Scientist: The target is an RNA polymerase sigma-70 region 2 domain-containing protein from Actinomycetota, possibly just one domain of it: MAPSRDDRFNDLVRQLSPAIGGYLGRRLYPLTRADLDDLVEETLTILWRRLDDVPVDAALPWALGVARNVLRNAHRAHHRRHHYEGELRTRGAEASAEEHVIADEGVRDALARLSDDDREILLLHAWDGLNADALGRTLLISPNAAAVRLSRAQAKFKELFNEVVVP

The starting design is an 88-residue minibinder: SERRAWEDELLLSLLRGPNPKDPYAQLIAMVAFIADPRLSGEDREHFARKAREISEAVKRGAPEEEIRRMMEEVKGEAREVVARLRAQ

The predicted pose of the binder on its target:
């Protein structure tokens, strides 16, 4: 008996929900826990609607690509609602959720000084466990391009990390 | 529930990181763990101090074995904290 569409969806939800929740939860600030539940639900709704588009052997990086878009939209909407007069920032210069962490100042400062693109690919690798192939699928670039960009981001982080101690 | 499942994944990211031998990746993973809003202030300060100690050892070029030992200690402590959070 071939599995039904509902069976496929339920299996994927069980498989993917922890990683979707982890991705969103680690990047949630300044959104709230109530927002997190909404973001997970929105991501899973898109998974259901596009179930036929989900790659058999790459469901996780595909789903994280969806979660990434859902989160970016939510962050943009939040910033519009809470826009401060006179504050003009490019997306690359805006404070990230990671910058609000009480952690080693060297690590925090290095992450904050990365470009948005370098920081994103580095964190998808370090926090979400994606290798170059998976990164390529999530970011919609080739595995080789993902590997090059990850290597560049890692090198830039090491450079910034080793500079942070000011004499 | 779905919420509980992702909370487990969030708390375990440090414990099962993709590059356990890469100290830069481990330090980056600690940022996510330390940021978890369920940590008490005392736990957060403790892990922040541990991250600083490891950062200084990396910057000084400490032997790989010393850094690995420091990371294993942190992971052991993190497992205890995660166990307490799940019991709540």
């Amino acid at each position: 008996m071939a599995p039904s569409r509902d069976d496929r969806f339920n299996d994927l939800v069980r498989q993917l929900s922890p990683a979707i929740g982890g991705y969103l939860g680690r990047r949630l600030y300044p959104l709230t826990r109530a927002d997190l539940d909404d973001l997970v639900e929105e991501t899973l709704t898109i998974l259901w609607r596009r179930l036929d588009d989900v790659p058999v052997d790459a469901a996780l990086p595909w789903a994280l690509g969806v979660a990434r878009n859902v989160l970016r939209n939510a962050h943009r909407a939040h910033h519009r609602r809470h826009h401060y007069e006179g504050e003009l920032r490019t997306r690359g210069a805006e404070a990230s959720a990671e910058e609000h962490v009480i952690a080693d100042e060297g690590v925090r400062d290095a992450l904050a000084r990365l470009s948005d693109d370098d920081r994103e690919i580095l964190l998808l690798h370090a926090w979400d466990g994606l290798n170059a192939d998976a990164l390529g699928r999530t970011l919609l670039i080739s595995p080789n391009a993902a590997a090059v960009r990850l290597s560049r981001a890692q090198a830039k982080f090491k450079e910034l990390f080793n500079e942070v101690v000011v004499p | 529930s779905e919420r509980r499942a992702w909370e487990d994944e969030l708390l375990l990211s440090l414990l099962r990181g993709p590059n356990p031998k890469d100290p830069y990746a481990q330090l980056i993973a600690m940022v996510a763990f330390i940021a978890d809003p369920r940590l008490s202030g005392e736990d957060r300060e403790h892990f922040a101090r541990k991250a600083r100690e490891i950062s200084e050892a990396v910057k000084r070029g400490a032997p790989e074995e010393e850094i690995r030992r420091m990371m294993e200690e942190v992971k052991g402590e993190a497992r205890e904290v995660v166990a307490r959070l799940r019991a709540q």

Where do they meet?

Colleague: Binder helix 2 lies against a largely nonpolar surface that includes target Val107, Leu111, Trp127, Phe157 and Phe161. Helix 1 runs past target Pro18 and Arg26, and helix 3 approaches target Asp104. All structures and binding effects here are computed, not measured, and may be mistaken.

Scientist: I need a binder at least as good as the start. Does S13Q with K59Y clear that bar?

Colleague: No, it's predicted to fall far short. Binder Ser13, in helix 1, only grazes target Arg26 and Trp127. Binder Lys59, in helix 3, rests on target Phe161 and hydrogen-bonds to its backbone. Larger side chains may crowd these spots, but the variant has no reliable placement, so neither swap can be singled out.

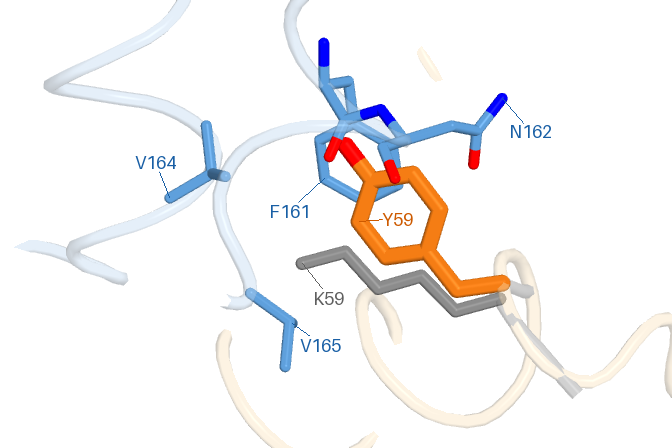
K59Y near target Phe161 and Asn162, overlaid on the earlier pose, with the old side chain gray, the new one orange and target residues blue. The close-ups each come from a single predicted structure, whose polar contacts are dashed; some don't hold up in repeat predictions, and the text doesn't count them.

Scientist: Is the E9L variant a stronger binder?

Colleague: No, it's predicted to be weaker. In helix 1, leucine keeps the glutamate's contact with target Pro18 and adds Ala19, but binder Ser55 loses its hydrogen bond to target Asp104. The added nonpolar contact apparently doesn't compensate.

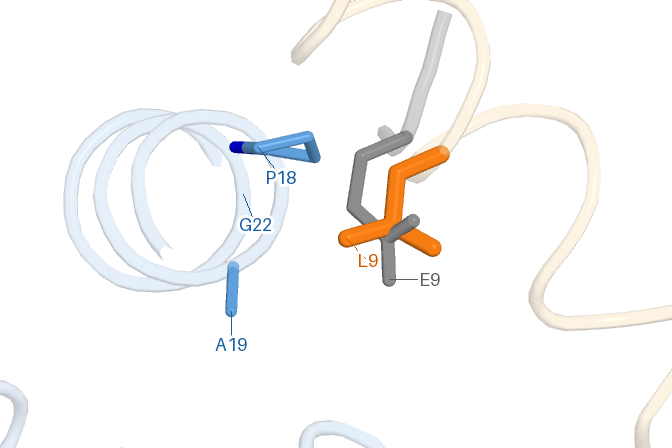
E9L beside target Pro18, Ala19 and Gly22.

Scientist: How would you characterise R3Y, S55P and K59Q together?

Colleague: Very unfavourable: predicted binding suffers badly. The pose shifts, and binder Tyr3, in helix 1, merely brushes target Asp37. Binder Gln59 trades the lysine's hold on target Phe161 for a hydrogen bond to Asn162. Binder Pro55 still touches Phe161 but lacks serine's hydroxyl for bonding to target Asp104. Proline could also distort helix 3, though its share of the loss is unknown.

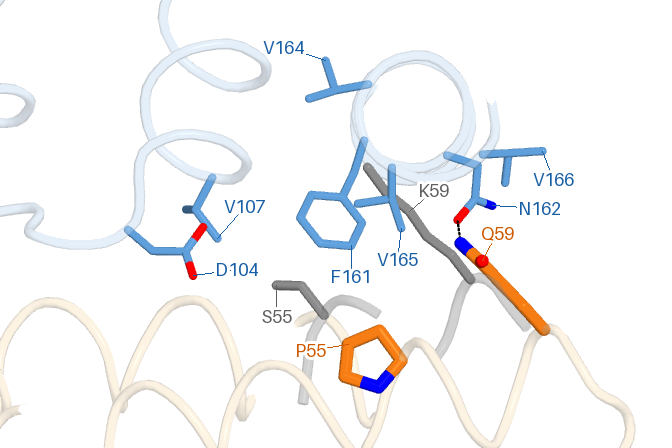
K59Q and S55P with target Asp104, Phe161 and Asn162.

Scientist: True or false: A25Y, L27E and A32M would cost the binder some binding.

Colleague: True, a great deal is predicted to be lost. All lie in helix 2, where Ala25 skims target Ala126, Leu27 sits against target Val107 and Phe161, and Ala32 meets target Trp127. The variant finds no convincing pose. Adding bulk and charge to this close-fitting face plausibly spoils the fit.

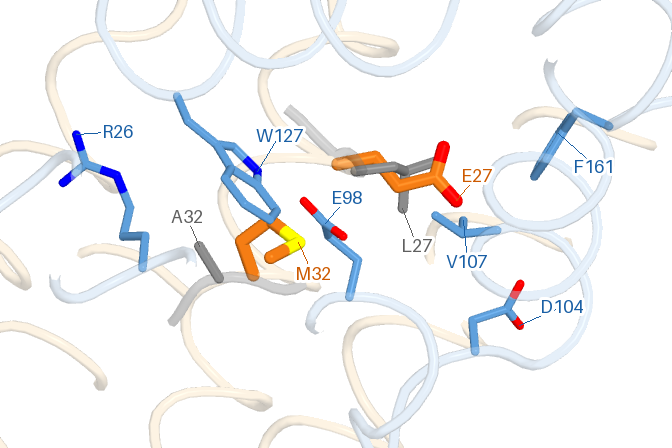
A32M and L27E overlaid on the earlier pose, near target Val107, Trp127 and Phe161.

Scientist: Assume I28L is introduced. Is binding predicted to drop?

Colleague: Yes, it's predicted to drop. Binder Ile28, in helix 2, nestles among target Leu122, Ala126, Trp127 and Phe157. Leucine keeps the backbone hydrogen bond to Trp127 and reaches Leu111, but stops packing against Trp127. The bond from binder Ser55 to target Asp104 also goes. The isomers are similarly hydrophobic, so shape probably matters here.

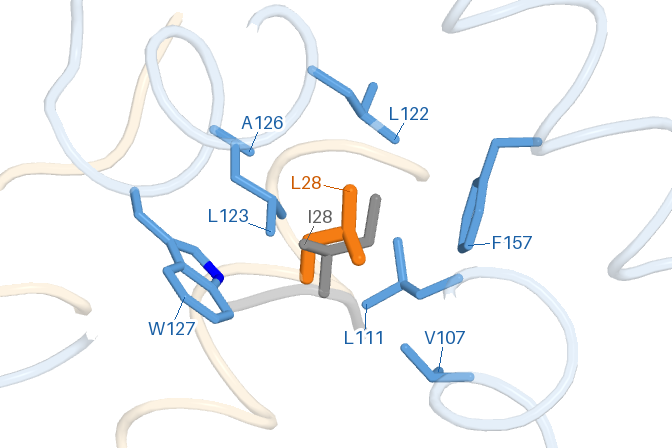
I28L among target Leu111, Leu122, Ala126, Trp127 and Phe157.

Scientist: The start is still the current lead. Does a design with R3Y, Y24A and S55F at least equal it?

Colleague: No, it's expected to fall well below, with no dependable pose. Binder Arg3 has no lasting contact to lose. Alanine, however, removes the ring of binder Tyr24, which lies against target Phe157, Lys158 and Phe161 from helix 2. Phenylalanine at 55 adds bulk and cannot hydrogen-bond to target Asp104. Either could hurt.

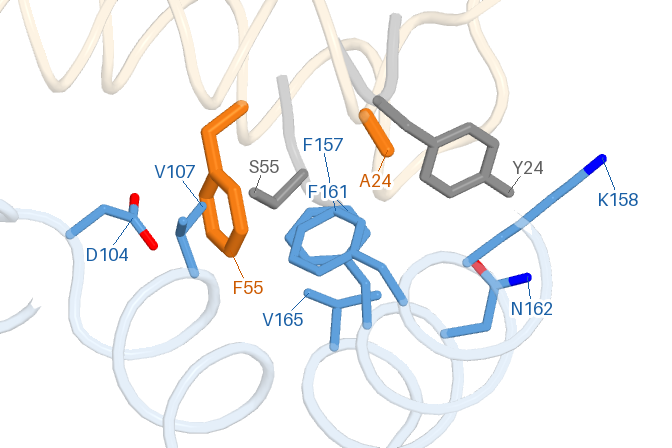
Y24A and S55F overlaid on the earlier pose, near target Asp104, Phe157, Lys158 and Phe161.

Scientist: Does P20R make a stronger binder?

Colleague: Yes, stronger in the prediction, and it becomes the current lead. Position 20 lies in the loop before helix 2. Neither proline nor arginine touches the target consistently, so the contacts don't explain the gain.

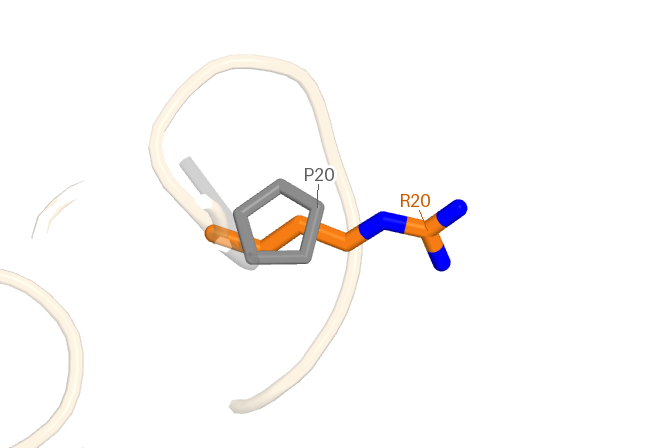
P20R, with no target residue close enough to draw.

Scientist: What is the effect of adding L10E and Q26F?

Colleague: Favourable: modelled binding improves, and both join the current lead. In helix 1, Leu10 only lightly touches target Gly22 and Arg26, whereas glutamate meets Pro18 and forms a salt bridge with Arg26. Binder position 26, in helix 2, stays clear of the target. Meanwhile binder Arg20 gains a hydrogen bond to target Ala126's backbone, and binder Lys59 loses its bond to target Phe161. The charge pairing is an appealing explanation, but neither swap appears alone.

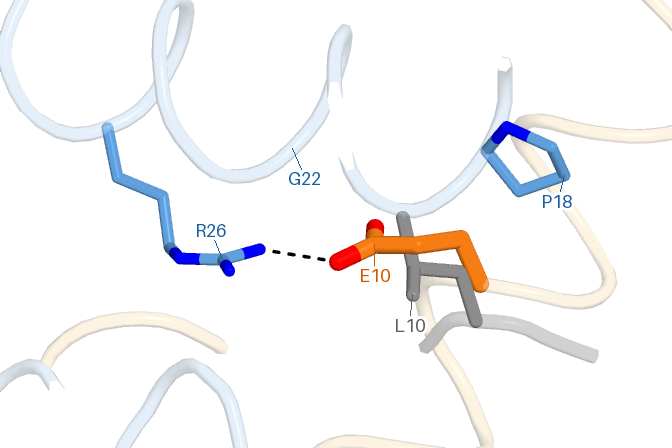
L10E with target Pro18, Gly22 and Arg26.

Scientist: True or false: L27K would sacrifice some binding.

Colleague: True, and the predicted loss is large. Lysine keeps the leucine's contacts with target Val107 and Phe161 and even forms a salt bridge with Asp104. But binder Arg52 lets go of Asp104, and binder Val58 of Phe161. A charge beside this nonpolar patch probably costs more than the bridge repays, which would also fit the earlier design containing L27E.

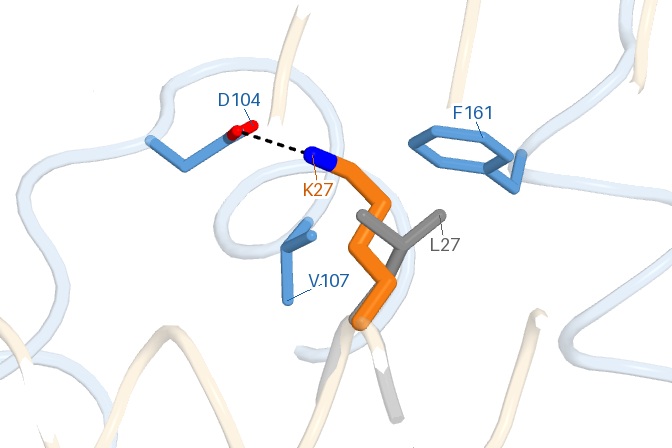
L27K with target Asp104, Val107 and Phe161.

Scientist: Suppose A48R and K50R go in. Should binding fall?

Colleague: Yes, it's predicted to fall. Both are in helix 3. Binder Ala48 sits against Ile102 in a target loop, while arginine contacts Val101 instead. Position 50 has no persistent contact either way. A small side chain may suit 48 better, though the pair leaves that uncertain.

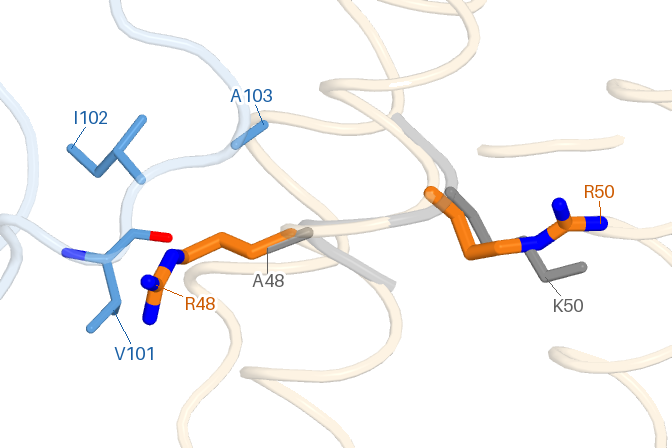
A48R and K50R, with target Val101, Ile102 and Ala103.

Scientist: Does W6R hold up against the current lead?

Colleague: Yes, it's predicted to roughly match it, so the lead stays. Binder Trp6, in helix 1, covers target Ser17, Pro18 and Gly21. Arginine keeps Pro18 and lies against target Arg14, despite their like charges. The big ring seems dispensable.

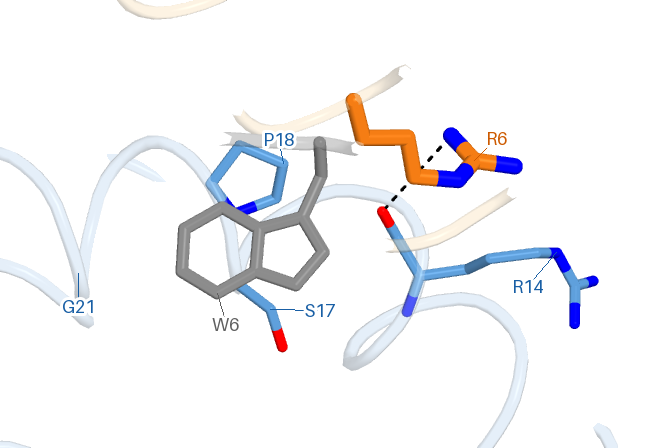
W6R near target Arg14, Ser17, Pro18 and Gly21.

Scientist: Is a design with R20H, Y24E and I28M stronger?

Colleague: No, it's predicted to be much weaker. Histidine loses binder Arg20's hydrogen bonds to the backbone of target Ala126 and Trp127. Binder Glu24 bonds to target Asn162 but gives up Lys158, and puts a charge beside Phe157 and Phe161. Binder Met28 picks up target Leu123 but no longer packs against Leu111, Ala126 or Trp127. Any of these could contribute.

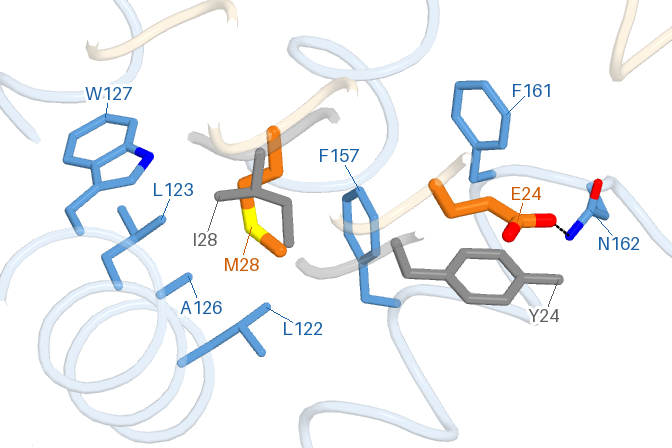
I28M and Y24E with target Leu122, Leu123, Trp127, Phe157, Phe161 and Asn162.

Scientist: How would you describe Y24N alone?

Colleague: Strongly unfavourable: computed binding suffers greatly. Asparagine keeps target Phe157 but loses Lys158 and Phe161. Binder Leu27 also parts from target Val107, and binder Arg52 from target Asp104. This isolates position 24, and suggests that its broad aromatic ring helps seat helix 2. The alanine and glutamate designs are consistent with that.

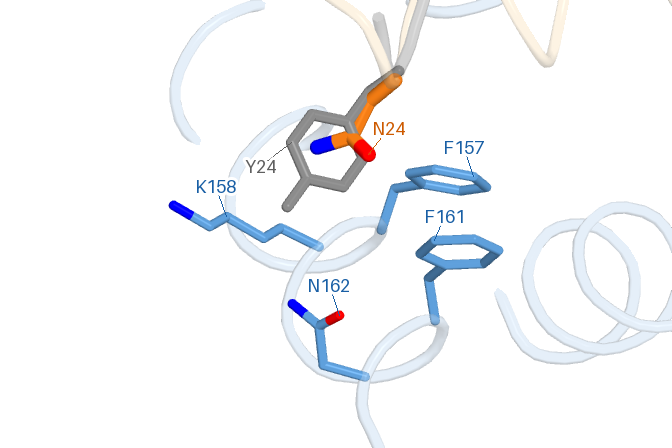
Y24N with target Phe157, Lys158, Phe161 and Asn162.

Scientist: True or false: R52K would give up some binding.

Colleague: False; binding is expected to be retained, and the current lead stands. Binder Arg52, in helix 3, leans on target Asp104, which lysine only just reaches. The positive charge is preserved, and the closer contact appears to matter little.

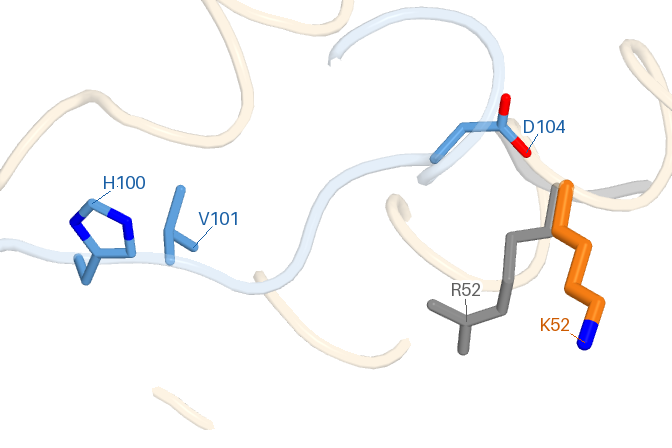
R52K near target His100, Val101 and Asp104.

Scientist: With S1D, is binding predicted to decline?

Colleague: No, it's predicted to stay about level, and the swap isn't kept. Neither serine nor aspartate at the binder's N-terminus engages the target, so the added charge presumably goes unnoticed.

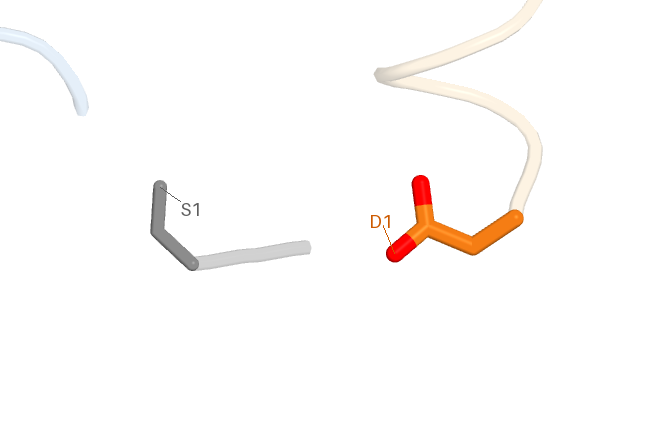
S1D, with the old binder laid onto the new pose and no target residue near enough to draw.

Scientist: Does the combination of W6R, R20K and K75R meet the current lead's standard?

Colleague: Yes, and it's predicted to surpass it, so all three are carried forward. Binder Arg6 again touches target Pro18, close to Arg14. Binder Lys20 keeps the hydrogen bond to target Ala126's backbone and now packs against that residue, while losing the bond to Trp127. Position 75, in helix 4, makes no regular contact. Since W6R alone is about neutral, the gain may come from the other swaps or from the combination.

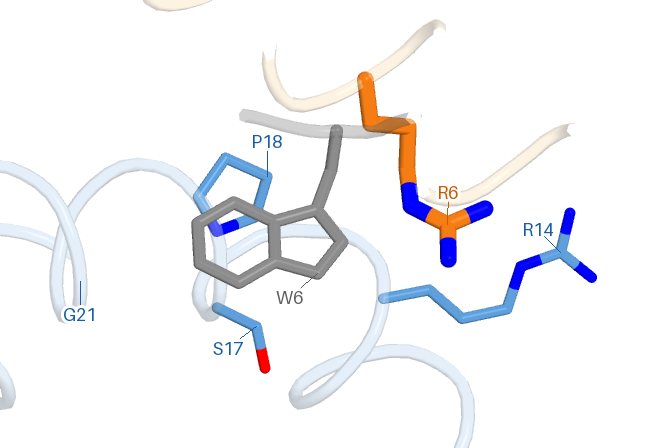
W6R with target Arg14, Ser17, Pro18 and Gly21.

Scientist: Does D22E bind more strongly?

Colleague: No, it's predicted to bind about as well, leaving the current lead unchanged. Neither acid holds on to the target from this loop position. Binder Arg6 moves away from target Arg14 and binder Arg44 leaves target Ile102, with little apparent net effect.

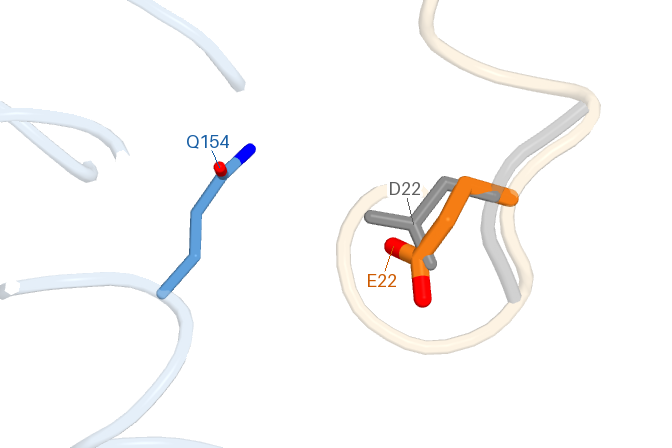
D22E near target Gln154.

Scientist: Which design is best overall?

Colleague: The one carrying W6R, L10E, P20K, Q26F and K75R, predicted to bind far better than the start: SERRAREDEELLSLLRGPNKKDPYAFLIAMVAFIADPRLSGEDREHFARKAREISEAVKRGAPEEEIRRMMEEVRGEAREVVARLRAQ

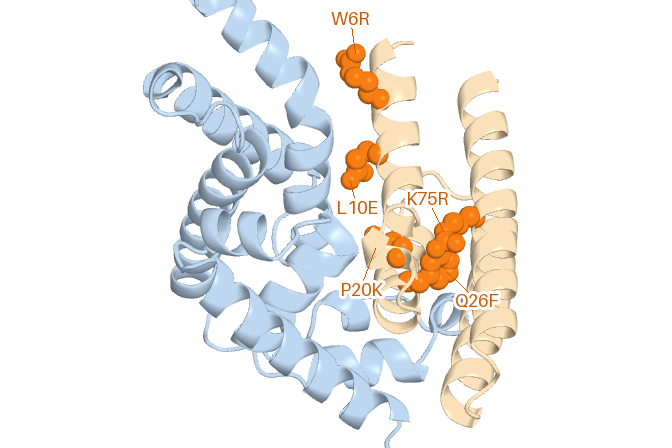
The final complex, with the target pale blue, the binder pale orange and side chains that differ from the start as orange spheres.

Scientist: So what does this target want from a binder?

Colleague: The predictions favor a well-fitted hydrophobic face on helix 2. That means aromatic Tyr24 against target Phe157, Lys158 and Phe161, uncharged Leu27 beside Phe161, and beta-branched Ile28 among Leu111, Leu122, Ala126, Trp127 and Phe157. All the swaps that improve the predictions leave those residues intact.

Around that core, the evidence comes mostly from combined swaps. It favors an acid at binder position 10 facing target Arg26, and lysine or arginine at 20 near target Ala126. It also supports keeping small Ala32 and Ala48, Ser55 for its hydrogen bond to target Asp104, and Lys59 against target Phe161. Binder positions 1, 6, 22 and 52 tolerate the swaps tried.

The predictions argue against shrinking Tyr24, reshaping Ile28, or placing a charge at 27, even one that gains a salt bridge.